Substitutions in a nanobody designed against a Saprospiraceae phage protein

Target, a phage protein from a Saprospiraceae bacterium: MKEPKLFEKAIDWAKKKGFSNIKANTEDYETPVKFARDGEEDQPFIPDITATRLGSKNYVEIALKTDDTARRVSKWKLLSTLAAMKSGKLFLLAPKGHKAFTVDLIKKHHINATVESI

Starting nanobody (VHH): QVQLQESGGGLVQPGGSLRLSCAASGRTGEINVMGWFRQAPGKGREFVASIIVGFEVKDYTDSVKGRFTISRDNAKNTMYLQMNNLKPEDTATYYCARHDENSGGIDYDGFKHWGQGTQVTVSS

Co-folded model of the target and the binder:
Amino acid sequence: MKEPKLFEKAIDWAKKKGFSNIKANTEDYETPVKFARDGEEDQPFIPDITATRLGSKNYVEIALKTDDTARRVSKWKLLSTLAAMKSGKLFLLAPKGHKAFTVDLIKKHHINATVESI
Amino acid sequence: QVQLQESGGGLVQPGGSLRLSCAASGRTGEINVMGWFRQAPGKGREFVASIIVGFEVKDYTDSVKGRFTISRDNAKNTMYLQMNNLKPEDTATYYCARHDENSGGIDYDGFKHWGQGTQVTVSS
């Protein structure tokens, strides 16, 4: 579970970018809709943040180089696909020291996402 | 190479039902999205329904919600569209399509593989 301070920064970023209907996997917010593979209902992917802008559905993930790489890649591929189907995007918000790793990871795995600093 | 073949179209009276099938073959990436689109004469192709295979994540255009159900047979690599309470405005050529995240680059529209289409006609 990511620290509440990181969620505060990410939610602030989303508000400043004009997103609305913000759901977040942190206290005081409605938890985003989770996704599980058939037969793996005990290991769901829960988006960090979902939000809308101009009718689009967008996913915002706090990107840390300490996260499990394989599971994170699978999650981000799913979220990128879901966003594209709803005319939205996957945003990966990297704190100081995490951006270069995140950019390299999405390039290596061909993940369609926008990486930004927070 | 991805190949898609639709079947199950036909002529039906208003209020009737049809089930479309889409047989799929070929290698897919980790995330496999399939969908149904339709095109009425003189109109653009429009989204009807989609499913993310293995997650049972489904989506529908508003005009078919509650009447159409997308599904997949786990063993057969076959997608279905159950169409109930059909209306004349559902008359169209229906296409199955596959979105393949392994197709590279920025995939703005997502669906790159298409079947030949099957005709659905709803008429008295």

The site comprises a target helix bearing S74, K77, L78, T81, L82, M85 and K86, together with nearby loop residues including F35 to D38 and F45. It offers the binder's CDR loops a hydrophobic surface mixed with charged side chains. All structures and binding outcomes described here are predicted by computation, and none comes from an experiment. Numbering is sequential along each chain and follows no antibody scheme. Substitutions are always in the binder, and each variant is made from and compared with the parent sequence, meaning the best design up to that point.

Variant 1 combines I52V, V57I and G104P. In CDR2, I52 rests on target L78 and L82 and V57 on target F35, while G104 in CDR3 has no lasting contact. The variant is predicted to bind much more tightly, and it becomes the parent sequence. V52 only grazes the two leucines, but the longer I57 reaches both while keeping target F35. P104 brushes target N112, and binder I106 and D107 now engage target S87. Proline may stiffen CDR3 in a useful shape, although no substitution can be credited separately.

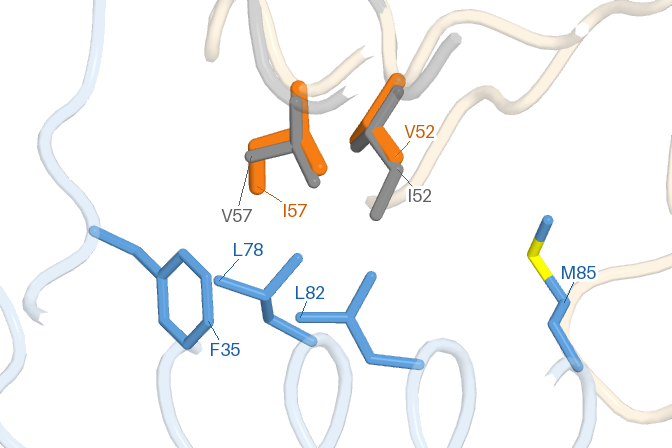
V57I and I52V near target F35, L78, L82 and M85, with old side chains in gray, new ones in orange and target residues in blue. Throughout, dashed lines are the polar contacts of just the one model drawn; the description keeps to bonds found in a majority of the models.

Variant 2 carries I106F, D107T and Y108T. I106 lies against target S87, D107 hydrogen-bonds to target S87 and the A84 backbone, and Y108 skims target M85. A weaker binder is expected. F106 settles on target A84 and M85, but neither threonine holds a contact, suggesting that aromatic packing does not repay the lost hydrogen bonds.

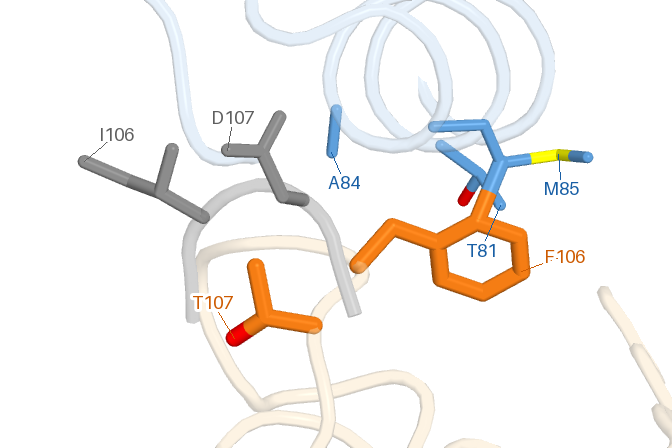
I106F and D107T near target T81, A84 and M85, with the parent superposed on the variant.

Variant 3 introduces H99G, E101P, D107T and F111W. H99 lightly touches target T81 and M85, E101 forms a salt bridge with target K77, D107 bonds to target A84 and S87, and F111 leans on target M85. This design is predicted to bind far more weakly. P101 meets target T81, but the other three positions disengage, as does binder I106 from target S87. The combination probably reshapes CDR3.

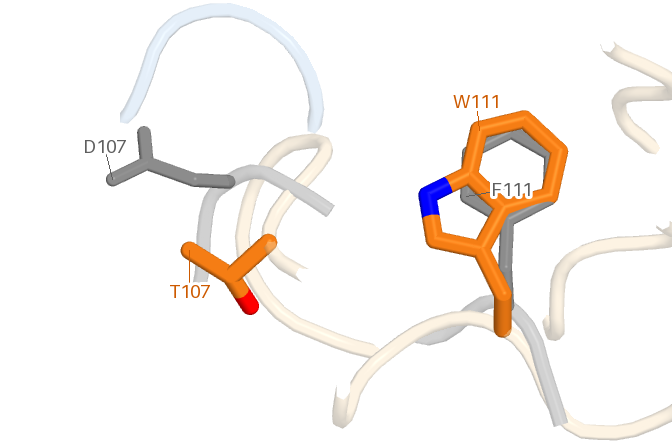
D107T and F111W, with the parent superposed on the variant.

In variant 4, the substitutions are E30R, I57F and G105Q. E30 pairs with target R37 and K77 and hydrogen-bonds to S74, I57 sits among target F35, L78 and L82, and G105 grazes target A84. The result is expected to be a much weaker binder, and it cannot be placed reliably on the target. Arginine facing two positive side chains is a plausible cause, and phenylalanine may add crowding.

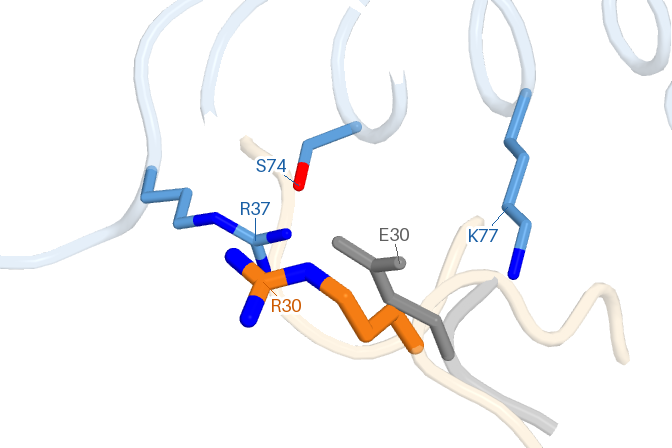
E30R, overlaid on the parent's pose, with target R37, S74 and K77.

Variant 5 makes I31L, F55V, E101Y and Y108F. I31 contacts target K77, L78 and T81, and the F55 ring lies among target F35, A36, R37, F45 and L78. E101 pairs with target K77, and Y108 brushes target M85. Much weaker binding is predicted. No dependable complex emerges, but valine presumably cannot fill the space that the ring occupies between loop and helix.

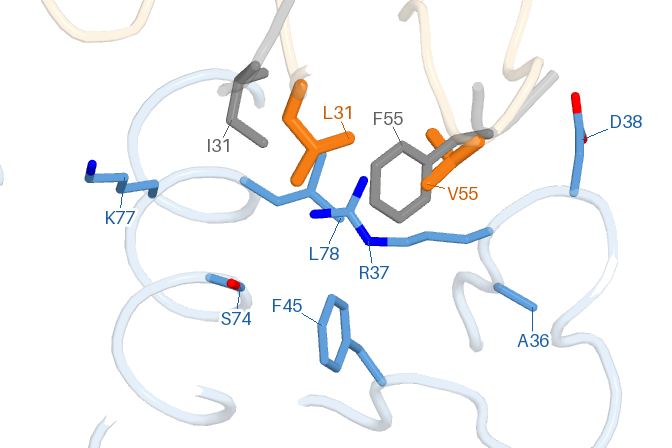
F55V and I31L, overlaid on the parent's pose, with target A36, R37, F45, K77 and L78.

Variant 6 joins G54S, I57T, D59N and E101K. G54 shares a backbone hydrogen bond with target D38, I57 covers target F35, L78 and L82, and D59 and E101 pair with target K86 and K77, respectively. It is predicted to bind far more weakly, with its position on the target uncertain. Removing two acids opposite lysines and putting a hydroxyl against a hydrophobic patch could both contribute.

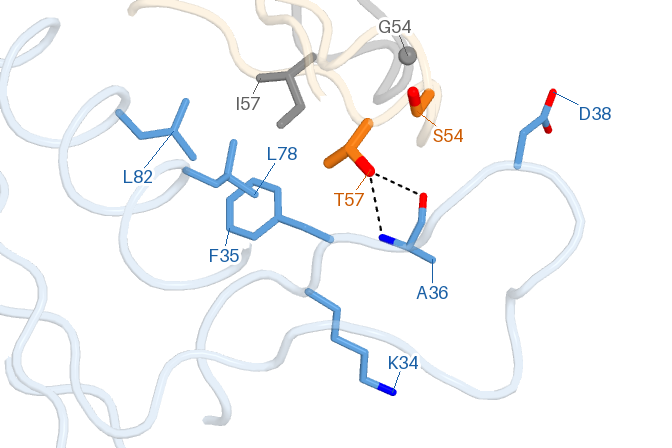
I57T and G54S with target F35, D38, L78 and L82.

Variant 7 contains I31V, F55A, D59L and F111S. I31 lies along the target helix, F55 spans that helix and the target F35 loop, D59 pairs with target K86, and F111 touches target M85. The prediction is for a much weaker binder. The model gives no trustworthy contacts, though shrinking three hydrophobic side chains and removing a charge partner probably strips away much of the interface.

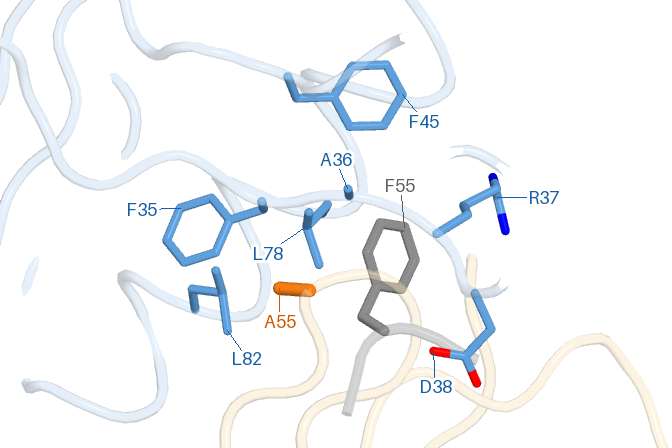
F55A, overlaid on the parent's pose, with target F35, A36, R37, F45 and L78.

Variant 8 brings together E30D, V52I, E56G and H99R. E30 engages target R37, S74 and K77, and V52 just reaches target L78 and L82. E56 sits near the like charge of target D38, and H99 grazes target T81 and M85. This variant is expected to be a stronger binder and is carried forward as the parent sequence. D30 keeps the bonds to target R37 and S74 but not K77, I52 again presses on both leucines, and R99 lies against target M85. G56 only brushes target D38. Relief of charge repulsion and fuller packing are likely reasons, though their shares cannot be separated.

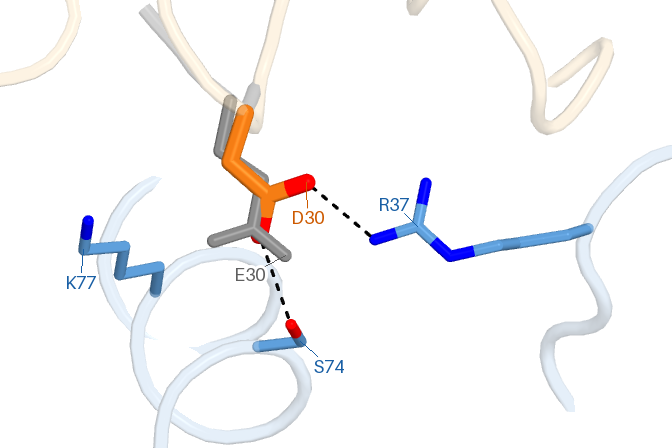
E30D with target R37, S74 and K77.

Variant 9 carries I31L, V33F and E101N. I31 rests on target K77, L78 and T81, V33 on target M85, and E101 both lies against and pairs with target K77. The design is predicted to bind much more weakly. L31 retains only target T81, F33 covers target T81 and M85, and N101 loses contact. Binder D30 trades target R37 and S74 for K77. Altered branching and added bulk may shift CDR1 along the helix.

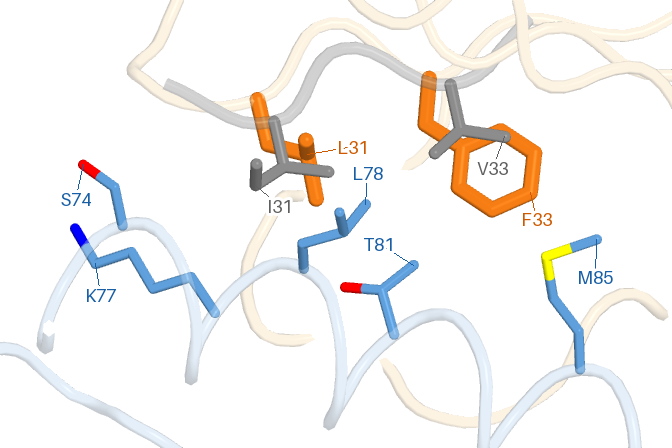
I31L and V33F with target S74, K77, L78, T81 and M85.

Variant 10 consists of F55W, R99S and I106L. In the parent sequence, F55 contacts target A36, R37, F45 and L78, R99 meets target M85, and I106 meets target S87. Weaker binding is predicted. W55 adds target F35 and L106 moves to target A84, but S99 holds nothing and binder D30 again leaves target R37 and S74 for K77. The larger ring's extra reach apparently does not offset the changes elsewhere.

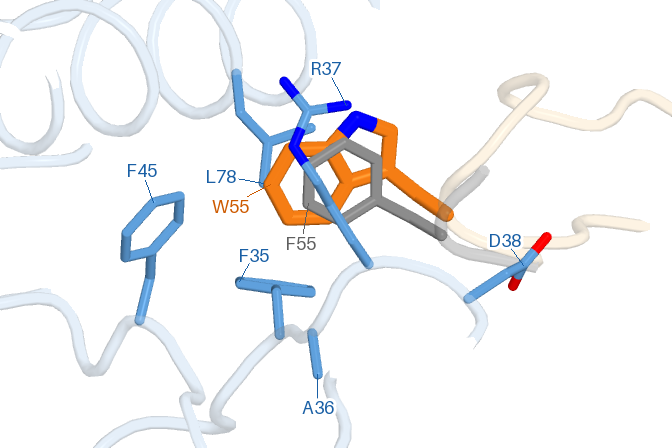
F55W with target F35, A36, R37, F45 and L78.

Variant 11 introduces I52V, E101A and N102G. I52 sits on target L78 and L82, E101 pairs with target K77, and N102 skims target H109, H110 and N112. It is predicted to bind about as tightly as the parent sequence, which is retained. V52 loosens its packing, A101 only grazes target T81, and the G102 backbone hydrogen-bonds to target N112. The E101 salt bridge therefore seems dispensable here, perhaps because the new bond compensates.

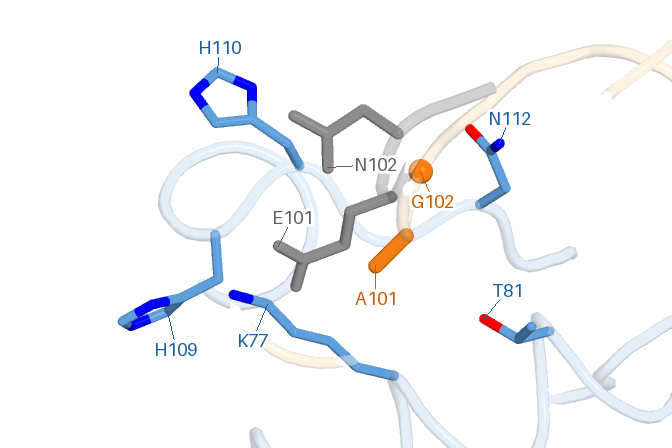
N102G and E101A with target K77, T81, H109, H110 and N112.

Variant 12 combines R99G, N102G and Y108V. R99 and, more lightly, Y108 touch target M85, while N102 brushes target H109, H110 and N112. The variant is expected to be a weaker binder. G99 and V108 make no stable contact, G102 makes only glancing ones, and binder S103 and I106 release target N112 and S87, respectively. Two added glycines may leave CDR3 too flexible.

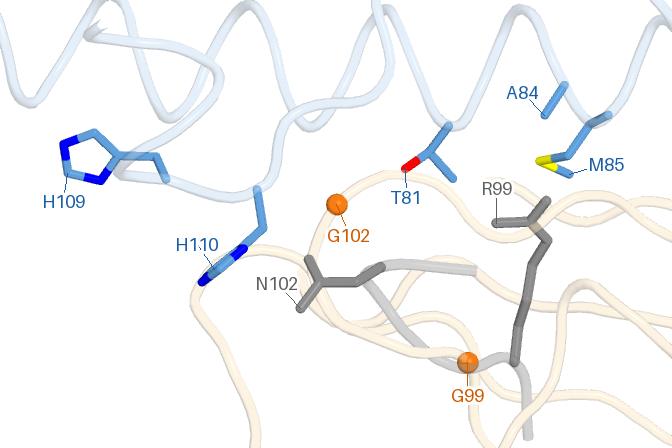
N102G and R99G with target T81, A84, M85, H109 and H110.

Variant 13 makes D30Y, V33W and G54R. D30 bonds to target R37 and S74, V33 touches target M85, and G54 meets target D38 backbone to backbone. Binding is predicted to be far weaker, and no clear arrangement of the complex is found. Three large side chains in place of small ones probably obstruct close approach, and tyrosine also removes the charge opposite target R37.

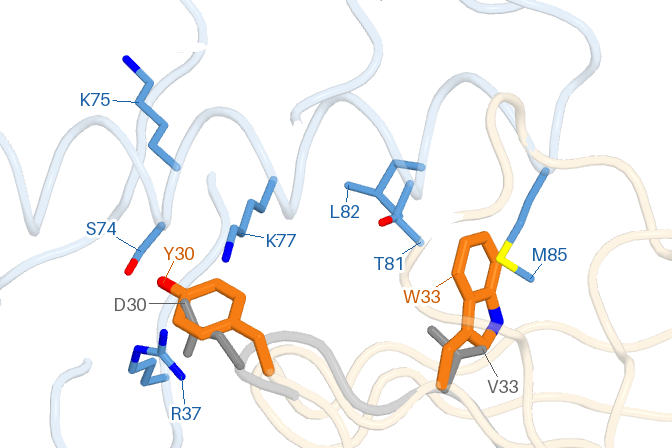
D30Y and V33W, overlaid on the parent's pose, with target R37, S74, K77, T81 and M85.

In variant 14, the substitutions are G56S, S103K and D107I. G56 grazes target D38, the S103 backbone bonds to target N112, and D107 bonds to target A84 and S87. This design is predicted to bind more weakly. S56 gains a hydrogen bond to target D38, but K103 disengages and I107 rests on target M85 instead of its former partners. The isoleucine side chain cannot hydrogen-bond, which may cost CDR3 an anchor.

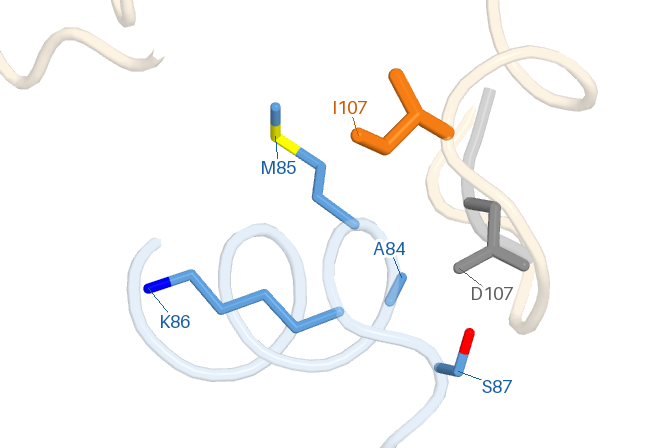
D107I with target A84, M85, K86 and S87.

Variant 15 carries R99G, D107I and F111Y. R99 and F111 both lie against target M85, and D107 holds target A84 and S87. A much weaker binder is expected. None of the new residues keeps a contact, and binder S103 and I106 also lose theirs. Binder I52 gains target T81 and M85, but this seems too little to replace the grip of CDR3.

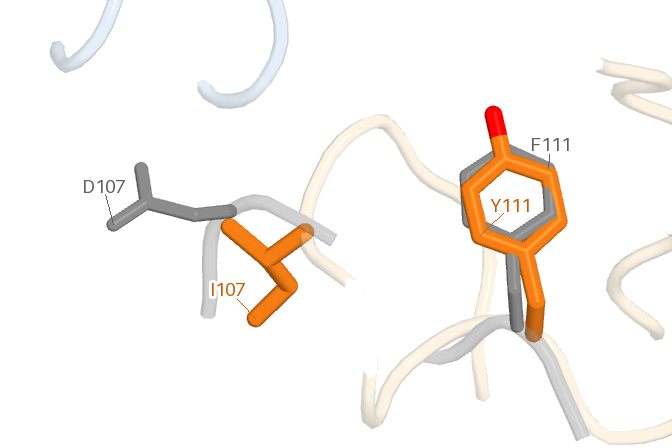
D107I and F111Y, with the parent superposed on the variant.

Variant 16 contains E101L, G105T, I106W and D107T. E101 pairs with target K77, G105 brushes target A84, I106 rests on target S87, and D107 bonds to target A84 and S87. It is predicted to bind far more weakly. W106 spreads over target T81, A84 and M85, but L101 only grazes target T81, both threonines lack contacts, and binder R99 leaves target M85. As in variant 2, aromatic bulk appears to be a poor exchange for the hydrogen bonds of D107.

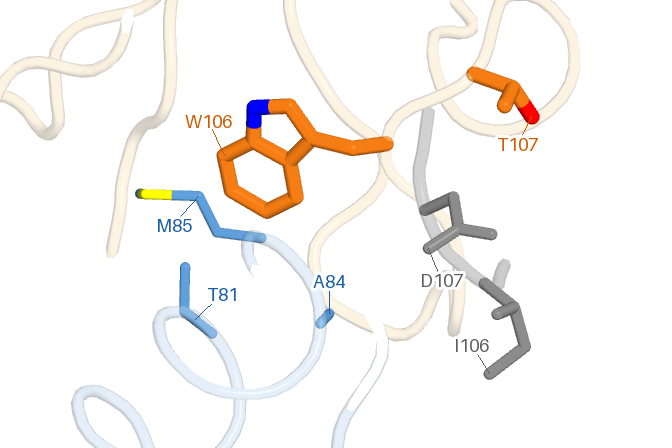
I106W and D107T near target T81, A84 and M85, with the parent superposed on the variant.

The best design overall is variant 8, which has a confidently modelled interface and is predicted to bind much more tightly than the starting nanobody. It carries E30D, E56G, V57I, H99R and G104P, with position 52 restored to isoleucine.

Final sequence: QVQLQESGGGLVQPGGSLRLSCAASGRTGDINVMGWFRQAPGKGREFVASIIVGFGIKDYTDSVKGRFTISRDNAKNTMYLQMNNLKPEDTATYYCARRDENSPGIDYDGFKHWGQGTQVTVSS

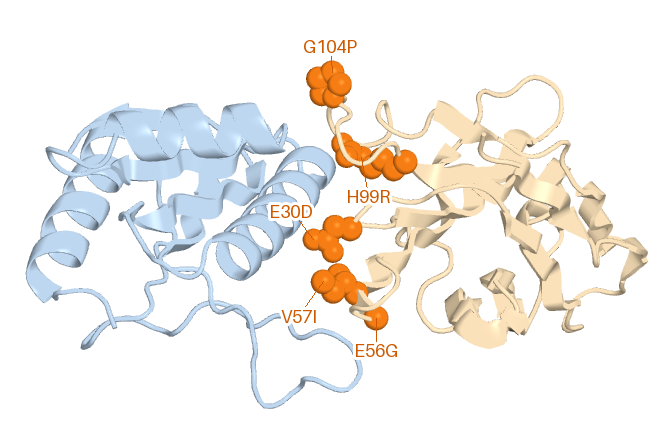
The final complex, with the target in pale blue, the binder in pale orange and side chains that differ from the start as orange spheres.

Because every variant changes several residues, the preferences at single positions are inferences. The predictions favor moderately sized hydrophobic side chains at binder I31, V33, I52 and I57 over target L78, T81, L82 and M85, with the ring of binder F55 against target A36, R37 and F45. Around this core, they favor acids at binder 30 and 59 facing target R37 and K86, glycine at binder 54 beside the target D38 backbone, and no negative charge at binder 56. In CDR3, they favor P104, R99 and F111 on target M85, and I106 and D107 at target S87. Every variant that replaces D107 is predicted to bind more weakly, whereas valine at 52 and alanine at 101 can be tolerated. The predictions disfavor combinations that put positive charge opposite target R37 or K77, shrink binder F55, enlarge binder 33 or 54, place glycine or serine at binder 99, or trade the hydrogen bonds of CDR3 for hydrophobic bulk.